Biochemist: The target is a bacterial DUF5615 domain-containing protein, or possibly one domain of it. Its sequence is: MAGAPDAEVYQTALGKEAVLVTTDRGFGDVRSYPPSSHHGIIVLNVSPDPGQVRAVHRTLTMMLQTETSFAGTLFIVDGKKYRKRKQP

The binder is a nanobody, which starts as: EVQLLESGGGEVQPGGSLRLSCAASGFTIDNYAMSWYRQAPGKQREWVSTILKYGITLYAESVKGRFTISRDNAKNTLYLQMSSLRAEDTAVYYCAKNPGNSFIIGGTDAPYWGQGTLVTVKP

In silico complex, binder last:
């Protein structure tokens, strides 16, 4: 859930025109964090299971090697694939 | 009170290895994204590595494959295992506590920093 610390880290990322990386799934709420307003948010959809953690880690690594720009985009990283949202 | 105390710095030959430690108090490191930064003389502090919830790690390109971030939750301690050290790795290394389970790639700011430990890689 978004709170005062979440708002602070988000505003810092905006001010620095930088990519925010998080395991807090609340940052995937496009109503609160519209992709058109930020420079990239990467949400890691991970559970405590070690196999799932390794799978998400591999997907994240592949995404970072593949993508050349994160601006205006929300990335949701799962164990098998990642998804991109550019809107609203 | 949040405190971060780095140790393990020293002089090392090129190609050598060091392990840095960061003893944390006032919070449980498993609950936060934890990072290492470094600052070479005359340069701005730069991000080195971050460990996130459940042990997911990220590295700056300049250290990828040579440095390994880890933590020991029982000791409330963050580590940076450094290998294949080069002269350009010479810097003061800082441990940082991030807000929650979030961090900003390439950021120079964190709410809490340690005092640093000097790593010198001889020419």
């Amino acid at each position: 859930m978004a709170g005062a610390p979440d708002a602070e880290v988000y505003q810092t990322a905006l001010g620095k025109e930088a990519v925010l990386v998080t395991t807090d799934r609340g940052f995937g709420d496009v109503r609160s964090y519209p992709p058109s307003s930020h420079h990239g948010i990467i949400v890691l959809n991970v559970s405590p299971d070690p196999g799932q953690v390794r799978a998400v880690h591999r997907t994240l690594t592949m995404m970072l090697q593949t993508e050349t720009s994160f601006a205006g985009t929300l990335f949701i990283v799962d164990g098998k694939k990642y998804r991109k949202r550019k809107q609203p | 009170e949040v405190q971060l105390l780095e140790s393990g710095g020293g002089e090392v030959q090129p190609g050598g290895s060091l392990r840095l430690s960061c003893a944390a108090s006032g919070f449980t490191i498993d609950n936060y994204a934890m990072s290492w930064y470094r600052q070479a003389p005359g340069k701005q502090r730069e991000w080195v590595s971050t460990i996130l919830k459940y042990g997911i790690t990220l590295y700056a390109e300049s250290v990828k494959g040579r440095f390994t971030i880890s933590r020991d939750n029982a000791k409330n301690t963050l580590y940076l295992q450094m290998s294949s050290l080069r002269a350009e790795d010479t810097a003061v290394y800082y441990c940082a506590k991030n807000p929650g389970n979030s961090f900003i790639i390439g950021g120079t700011d964190a709410p809490y920093w340690g005092q640093g430990t000097l790593v010198t890689v001889k020419p």

What does the site look like?

Structural biologist: It is a largely hydrophobic surface formed by strands, helices and adjoining loops. The structures and outcomes here are all model predictions, so experiments might show something different. Numbering runs sequentially along each chain, without an antibody scheme.

Biochemist: The starting nanobody is our working design. What happens in CDR2 with L to Y at position 52, G to A at position 55 and L to I at position 58?

Structural biologist: Binder L52 grazes target V21, T23 and L44, G55 brushes target H57, and L58 rests on target L60. Predicted binding is greatly reduced. Y52 packs against target V21 and T23 and hydrogen-bonds to the V21 backbone, while binder F103 loses its packing there. Tyrosine may crowd that spot, but the edits aren't separated.

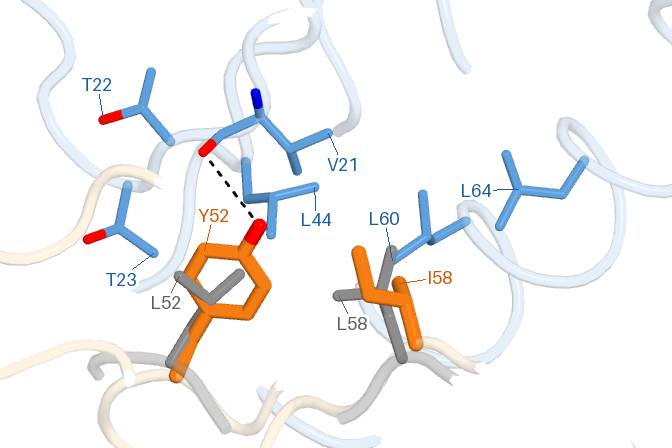
L to Y at position 52 and L to I at position 58 near target V21, T23 and L60, with old side chains gray, new ones orange and target residues blue. The close-ups each come from a single predicted structure, whose polar contacts are dashed; the text follows the consensus of the predictions, so the two can differ.

Biochemist: What about Y to M at position 54?

Structural biologist: The tyrosine lies against target V46, S47, P48 and V53. This edit is expected to hurt. Methionine reaches the same residues, but binder I56 loses target V46. A flexible chain probably supports this patch less well than a flat ring.

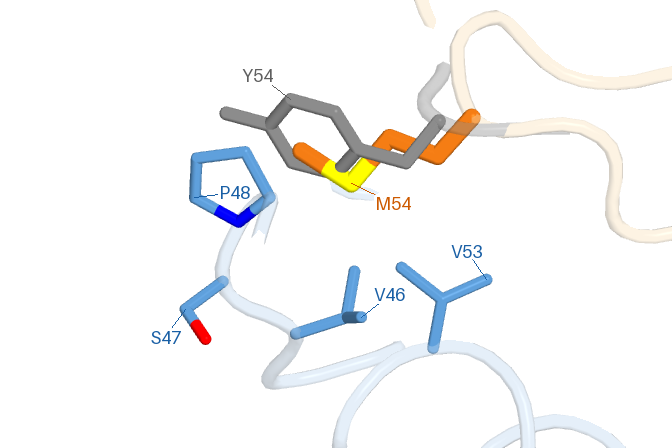
Y to M at position 54, beside target V46, S47, P48 and V53.

Biochemist: In CDR3, take P to L at position 99, S to L at position 102 and I to L at position 104.

Structural biologist: All three original residues touch target V9. S102 also hydrogen-bonds to target T22, and I104 meets target T12 and A13. The variant has reduced predicted binding. L99 makes only glancing contact, L104 shifts to target A13 and L20, and L102 packs against target V9, L20, T22 and F27 without the hydrogen bond. Extra hydrophobic contact may not repay that loss.

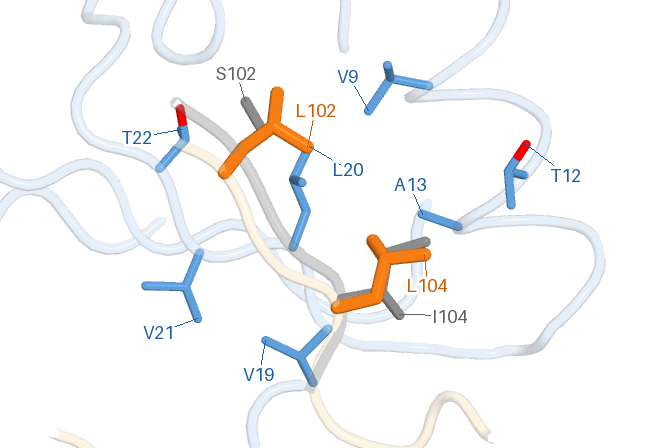
S to L at position 102 and I to L at position 104, with target V9, A13, L20 and T22.

Biochemist: And L to H at position 58 alone?

Structural biologist: Leucine sits against target L60, and replacing it this way reduces predicted binding. Histidine leaves that contact and only skims target L64. Its polar ring likely suits these helix leucines poorly.

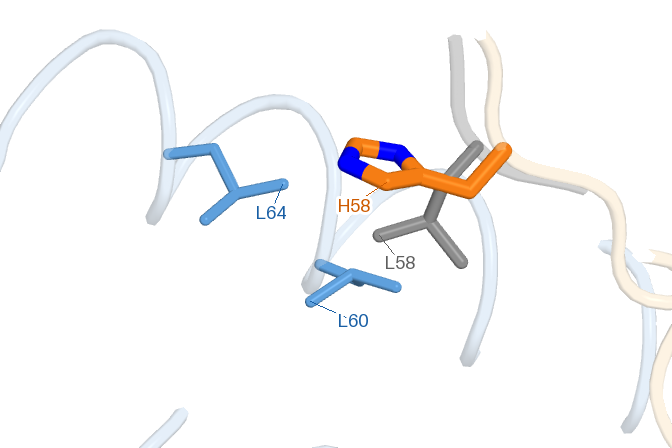
L to H at position 58, near target L60 and L64.

Biochemist: Suppose we combine I to T at position 56, L to M at position 58 and S to F at position 102.

Structural biologist: I56 nestles among target L44, V46 and H57, L58 meets target L60, and S102 contacts target V9 and T22. Predicted binding is sharply reduced. The variant cannot be placed reliably on the target, so its contacts are unknown. Lost hydrophobic packing at 56 and added bulk at 102 are both plausible causes.

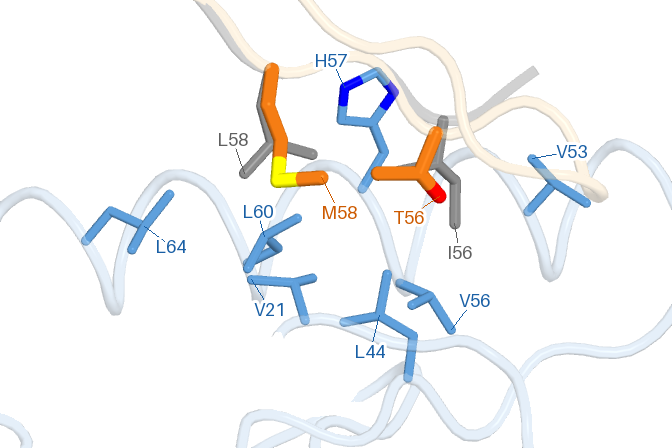
I to T at position 56 and L to M at position 58, overlaid on the working design's pose near target L44, H57 and L60.

Biochemist: How does I to P at position 104 fare?

Structural biologist: Isoleucine covers target V9, T12 and A13 on a helix. Predicted binding is essentially unchanged. Proline only brushes target A18, V19 and L20, which suggests that the isoleucine's helix contacts are dispensable.

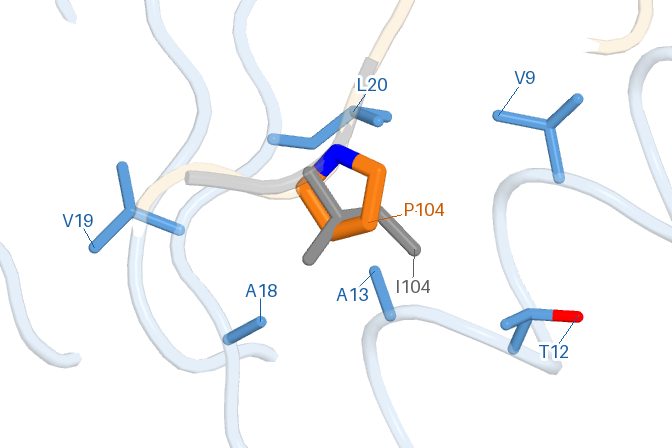
I to P at position 104, amid target V9, T12, A13, A18, V19 and L20.

Biochemist: Consider F to W at position 103, I to T at position 104 and T to L at position 108.

Structural biologist: F103 packs against target V21 and pairs with its backbone, I104 covers that same helix, and T108 grazes target K16. Together the edits are expected to hurt. W103 keeps both interactions, T104 touches target A13 and A18, and L108 finds no lasting partner. These contacts don't single out a cause.

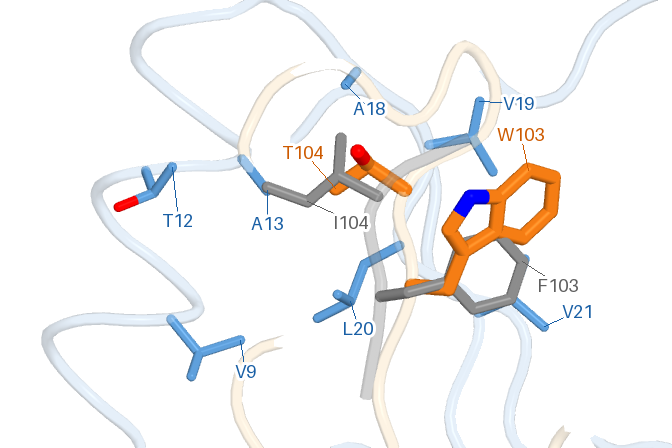
F to W at position 103 and I to T at position 104, with target A13, A18 and V21.

Biochemist: What does Y to F at position 54 do?

Structural biologist: The tyrosine's partners are target V46, S47, P48 and V53. Predicted binding stays about the same, and phenylalanine keeps them all. Given the methionine result, the ring seems to matter more than the hydroxyl.

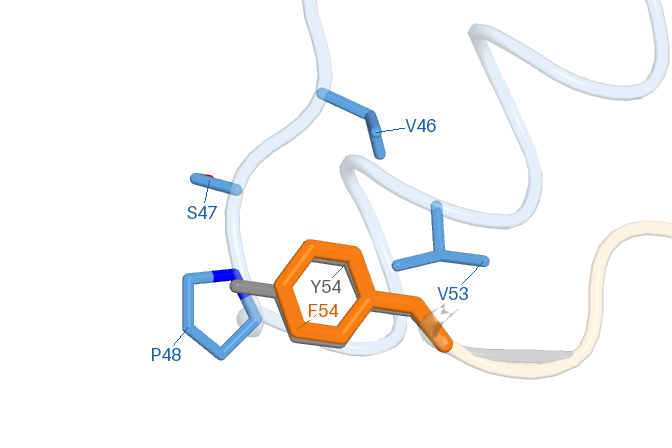
Y to F at position 54, beside target V46, S47, P48 and V53.

Biochemist: How about L to H at position 52, K to Y at position 53 and S to N at position 102?

Structural biologist: L52 lightly touches target V21, T23 and L44, K53 leans on target T23, and S102 contacts target V9 and T22. This variant is expected to hurt badly. H52 meets target T23, Y53 has no stable contact, and N102 keeps the hydrogen bond to target T22. Binder I56 loses target L44 and V46, so disturbed CDR2 packing may be responsible.

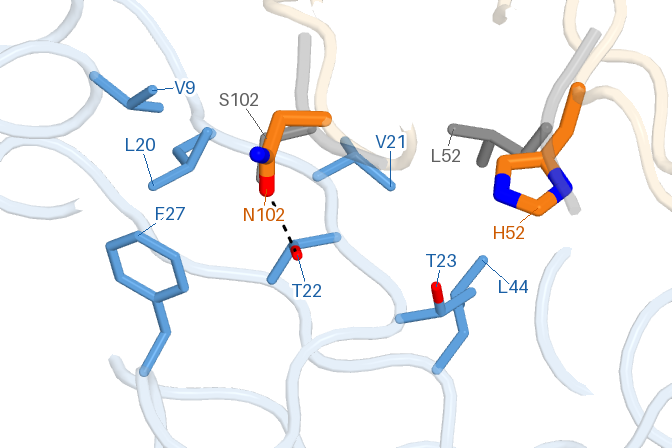
L to H at position 52 and S to N at position 102, near target V9, L20, T22 and T23.

Biochemist: And I to A at position 56 by itself?

Structural biologist: Isoleucine fits against target L44, V46 and H57. Predicted binding is greatly reduced, and no trustworthy bound arrangement emerges. With only one edit involved, this points to I56 as a hydrophobic anchor that a methyl group is too small to replace.

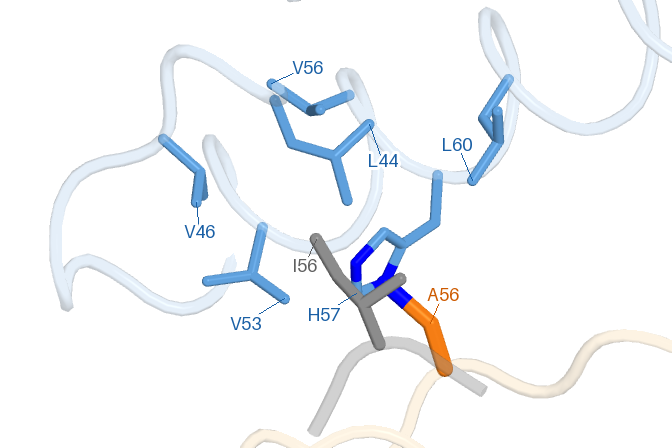
I to A at position 56, among target L44, V46 and H57.

Biochemist: Take T to Y at position 57, L to I at position 58 and I to F at position 104.

Structural biologist: T57 hydrogen-bonds to target H57 through both backbone and side chain, L58 touches target L60, and I104 covers target V9, T12 and A13. There is little change in predicted binding. Y57 trades the side-chain bond for packing, I58 keeps its partner, and F104 adds target A18 and L20. Binder I105 loses its packing against target V19, so gains and losses may cancel.

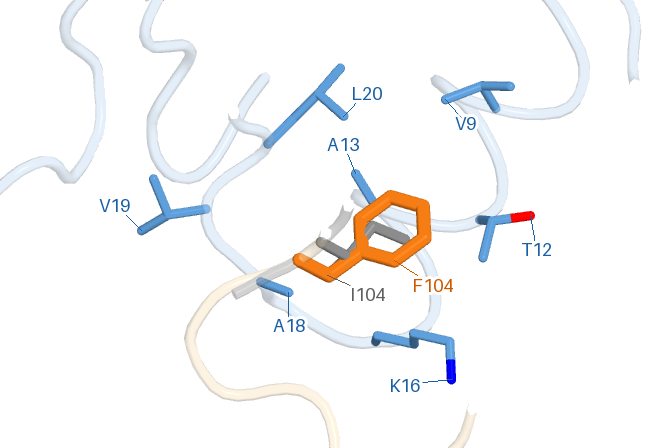
I to F at position 104, with target V9, T12, A13, A18 and L20.

Biochemist: What follows from I to Q at position 105?

Structural biologist: Isoleucine lies against target V19 and V21 and pairs with the V19 backbone. Predicted binding is effectively unchanged. Glutamine gives up the packing but keeps the backbone hydrogen bond, which may be the more important interaction.

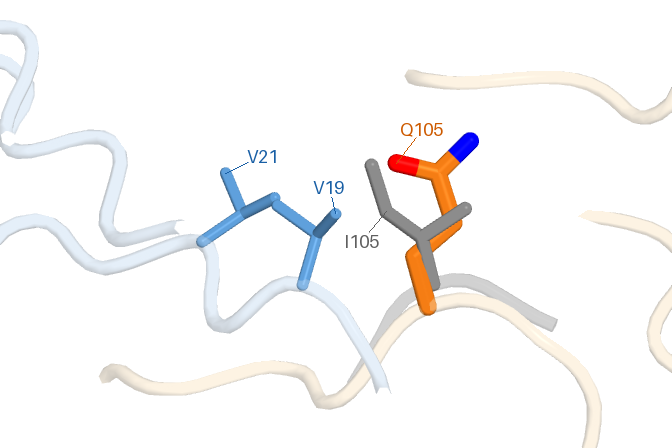
I to Q at position 105, beside target V19 and V21.

Biochemist: What about G to T at position 55, N to K at position 101 and F to I at position 103?

Structural biologist: G55 skims target H57, the N101 backbone bonds to target T22 and T23, and F103 pairs with and covers target V21. Predicted binding is reduced. The new residues keep those contacts, but binder L58 moves from target L60 to V21, and binder I105 loses packing against target V19. Replacing glycine might reshape CDR2, though no variant tests that alone.

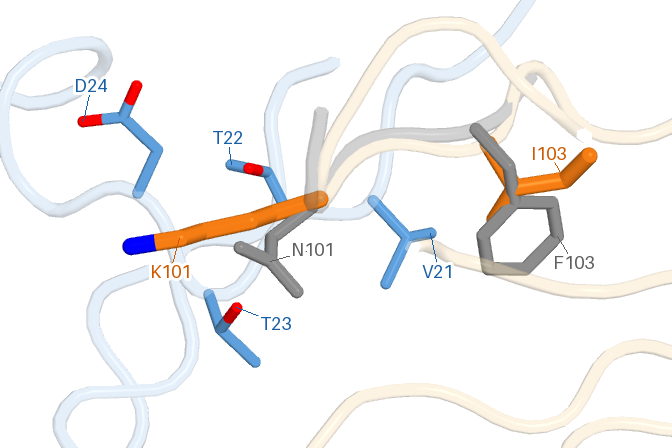
N to K at position 101 and F to I at position 103, along target V21, T22, T23 and D24.

Biochemist: Now consider L to M at position 52, Y to F at position 54 and N to R at position 101.

Structural biologist: L52 grazes target V21, T23 and L44, Y54 covers the patch around target P48, and N101 bonds to target T22 and T23. Predicted binding holds roughly level. M52 packs against target V21 and T22, F54 keeps its patch, and R101 adds a salt bridge to target D24. Such bridges can gain little when water competes for the charges, which may apply here.

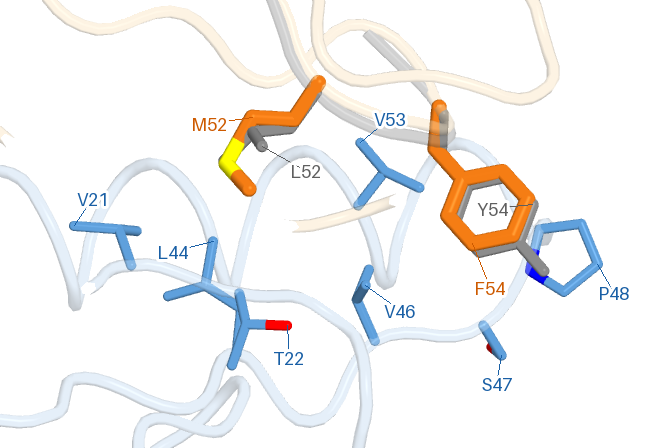
L to M at position 52 and Y to F at position 54, near target V21, T22, V46 and P48.

Biochemist: And P to I at position 99?

Structural biologist: Proline rests on target V9. The edit is expected neither to help nor to hurt appreciably. Isoleucine also reaches target P5 and E8, perhaps too peripheral to matter. The working design is still the starting sequence.

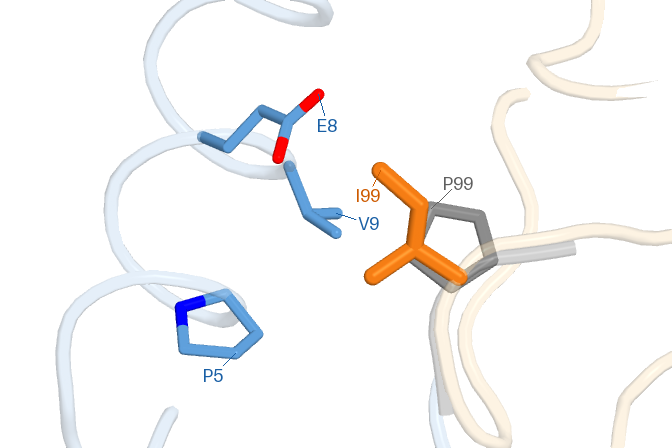
P to I at position 99, beside target P5, E8 and V9.

Biochemist: How does I to L at position 105 compare?

Structural biologist: Isoleucine touches target V19 and V21, with a backbone bond to V19. Predicted binding is improved. Leucine keeps the bond and the packing at target V19 but loses V21, so the contacts don't explain the gain. L105 joins the working design.

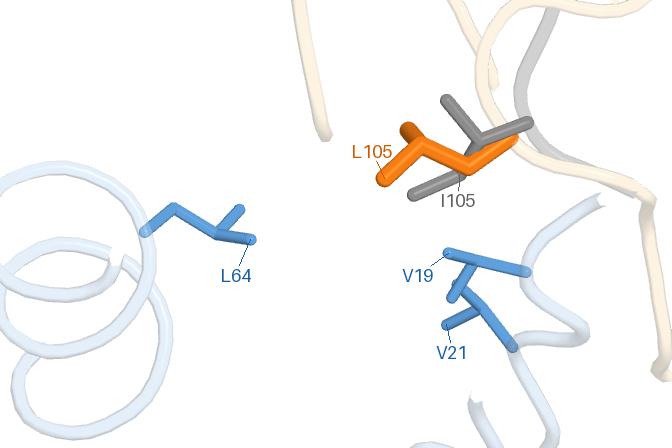
I to L at position 105, with target V19, V21 and L64.

Biochemist: On that background, take L to F at position 52, I to L at position 104 and G to T at position 107.

Structural biologist: L52 brushes target V21, T23 and L44, I104 now touches target T12 and A13, and G107 has no consistent partner. The combination is expected to help. F52 turns its light contacts into packing, L104 adds target L20, and T107 reaches target K16, although binder K53 and L105 lose their packing. Better filling of hydrophobic space is a plausible reason, but no single edit can be credited. All three enter the working design.

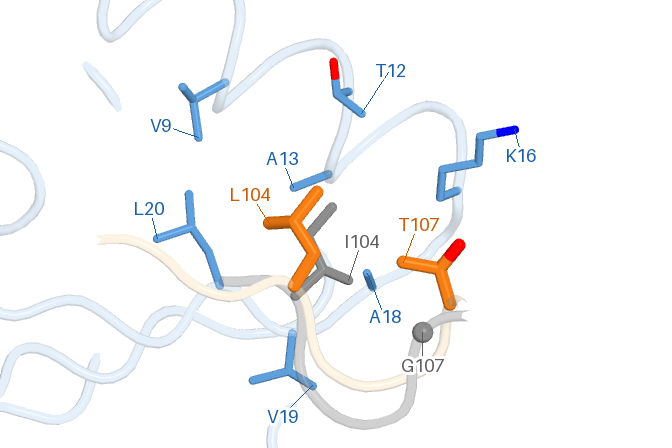
I to L at position 104 and G to T at position 107, near target T12, A13, K16 and L20.

Biochemist: What does D to E at position 109 do?

Structural biologist: Aspartate lies against target K16 and forms a salt bridge with it. Predicted binding is about unchanged. Glutamate keeps both interactions, probably because the flexible lysine accommodates either length, and D109 stays.

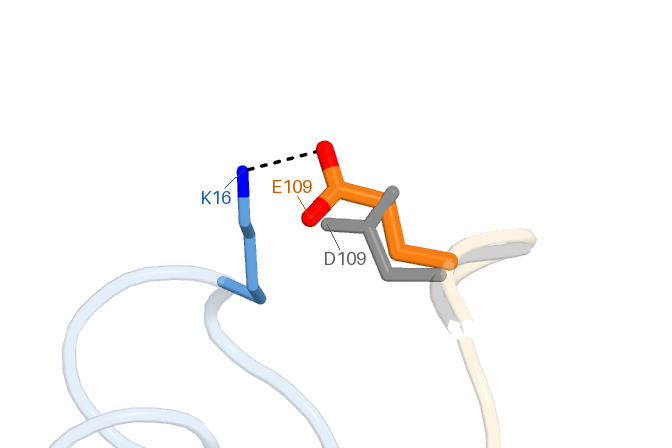
D to E at position 109, beside target K16.

Biochemist: And F to L at position 103?

Structural biologist: Phenylalanine covers target V21 and pairs with its backbone. The edit leaves predicted binding much the same. Leucine loses the packing but keeps the hydrogen bond, suggesting that the ring is not essential. The working design retains F103.

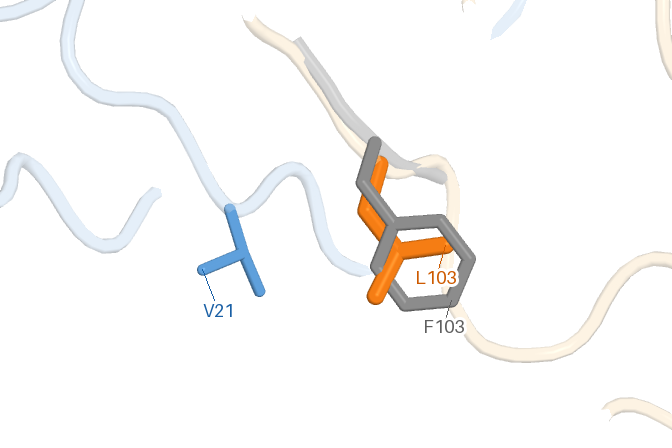
F to L at position 103, beside target V21.

Biochemist: Which design is best overall?

Structural biologist: The one carrying F52, L104, L105 and T107. Its predicted binding is greatly improved over the start, and its interface is modelled with confidence. Its sequence is: EVQLLESGGGEVQPGGSLRLSCAASGFTIDNYAMSWYRQAPGKQREWVSTIFKYGITLYAESVKGRFTISRDNAKNTLYLQMSSLRAEDTAVYYCAKNPGNSFLLGTTDAPYWGQGTLVTVKP

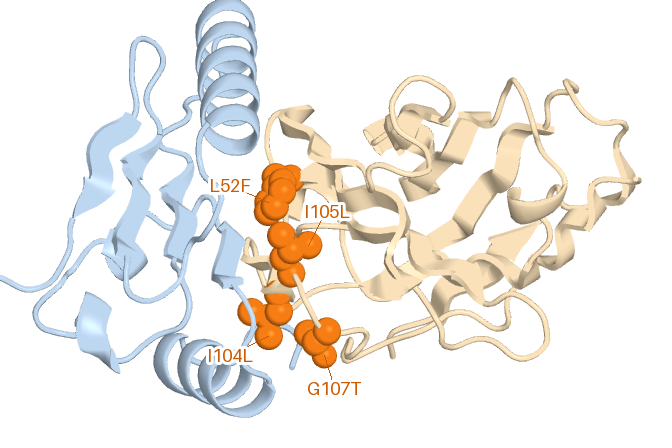
The final complex, with the target pale blue, the binder pale orange and side chains that differ from the start as orange spheres.

Biochemist: So what does this target want from a binder?

Structural biologist: The predictions favor a CDR3 that runs along the target strand, with binder positions 101, 103 and 105 making backbone hydrogen bonds to target T23, V21 and V19. Leucine is preferred at 105, and 104 is tolerant. Binder S102 offers a small hydrogen-bonding side chain to target T22, while T107 and an acid at 109 meet target K16.

In CDR2, they favor hydrophobic packing: isoleucine at 56 against target L44, V46 and H57, an aromatic ring at 54 by target P48, and an aliphatic residue at 58 on target L60. Phenylalanine at 52 is favored as part of a combination, and the backbone at 57 bonds to target H57.

They argue against alanine at 56, methionine at 54 and histidine at 58. Polar rings at 52 and replacements for binder G55 or S102 also look unfavorable, though only combined edits support that. Extra contacts alone do not reliably improve predicted binding.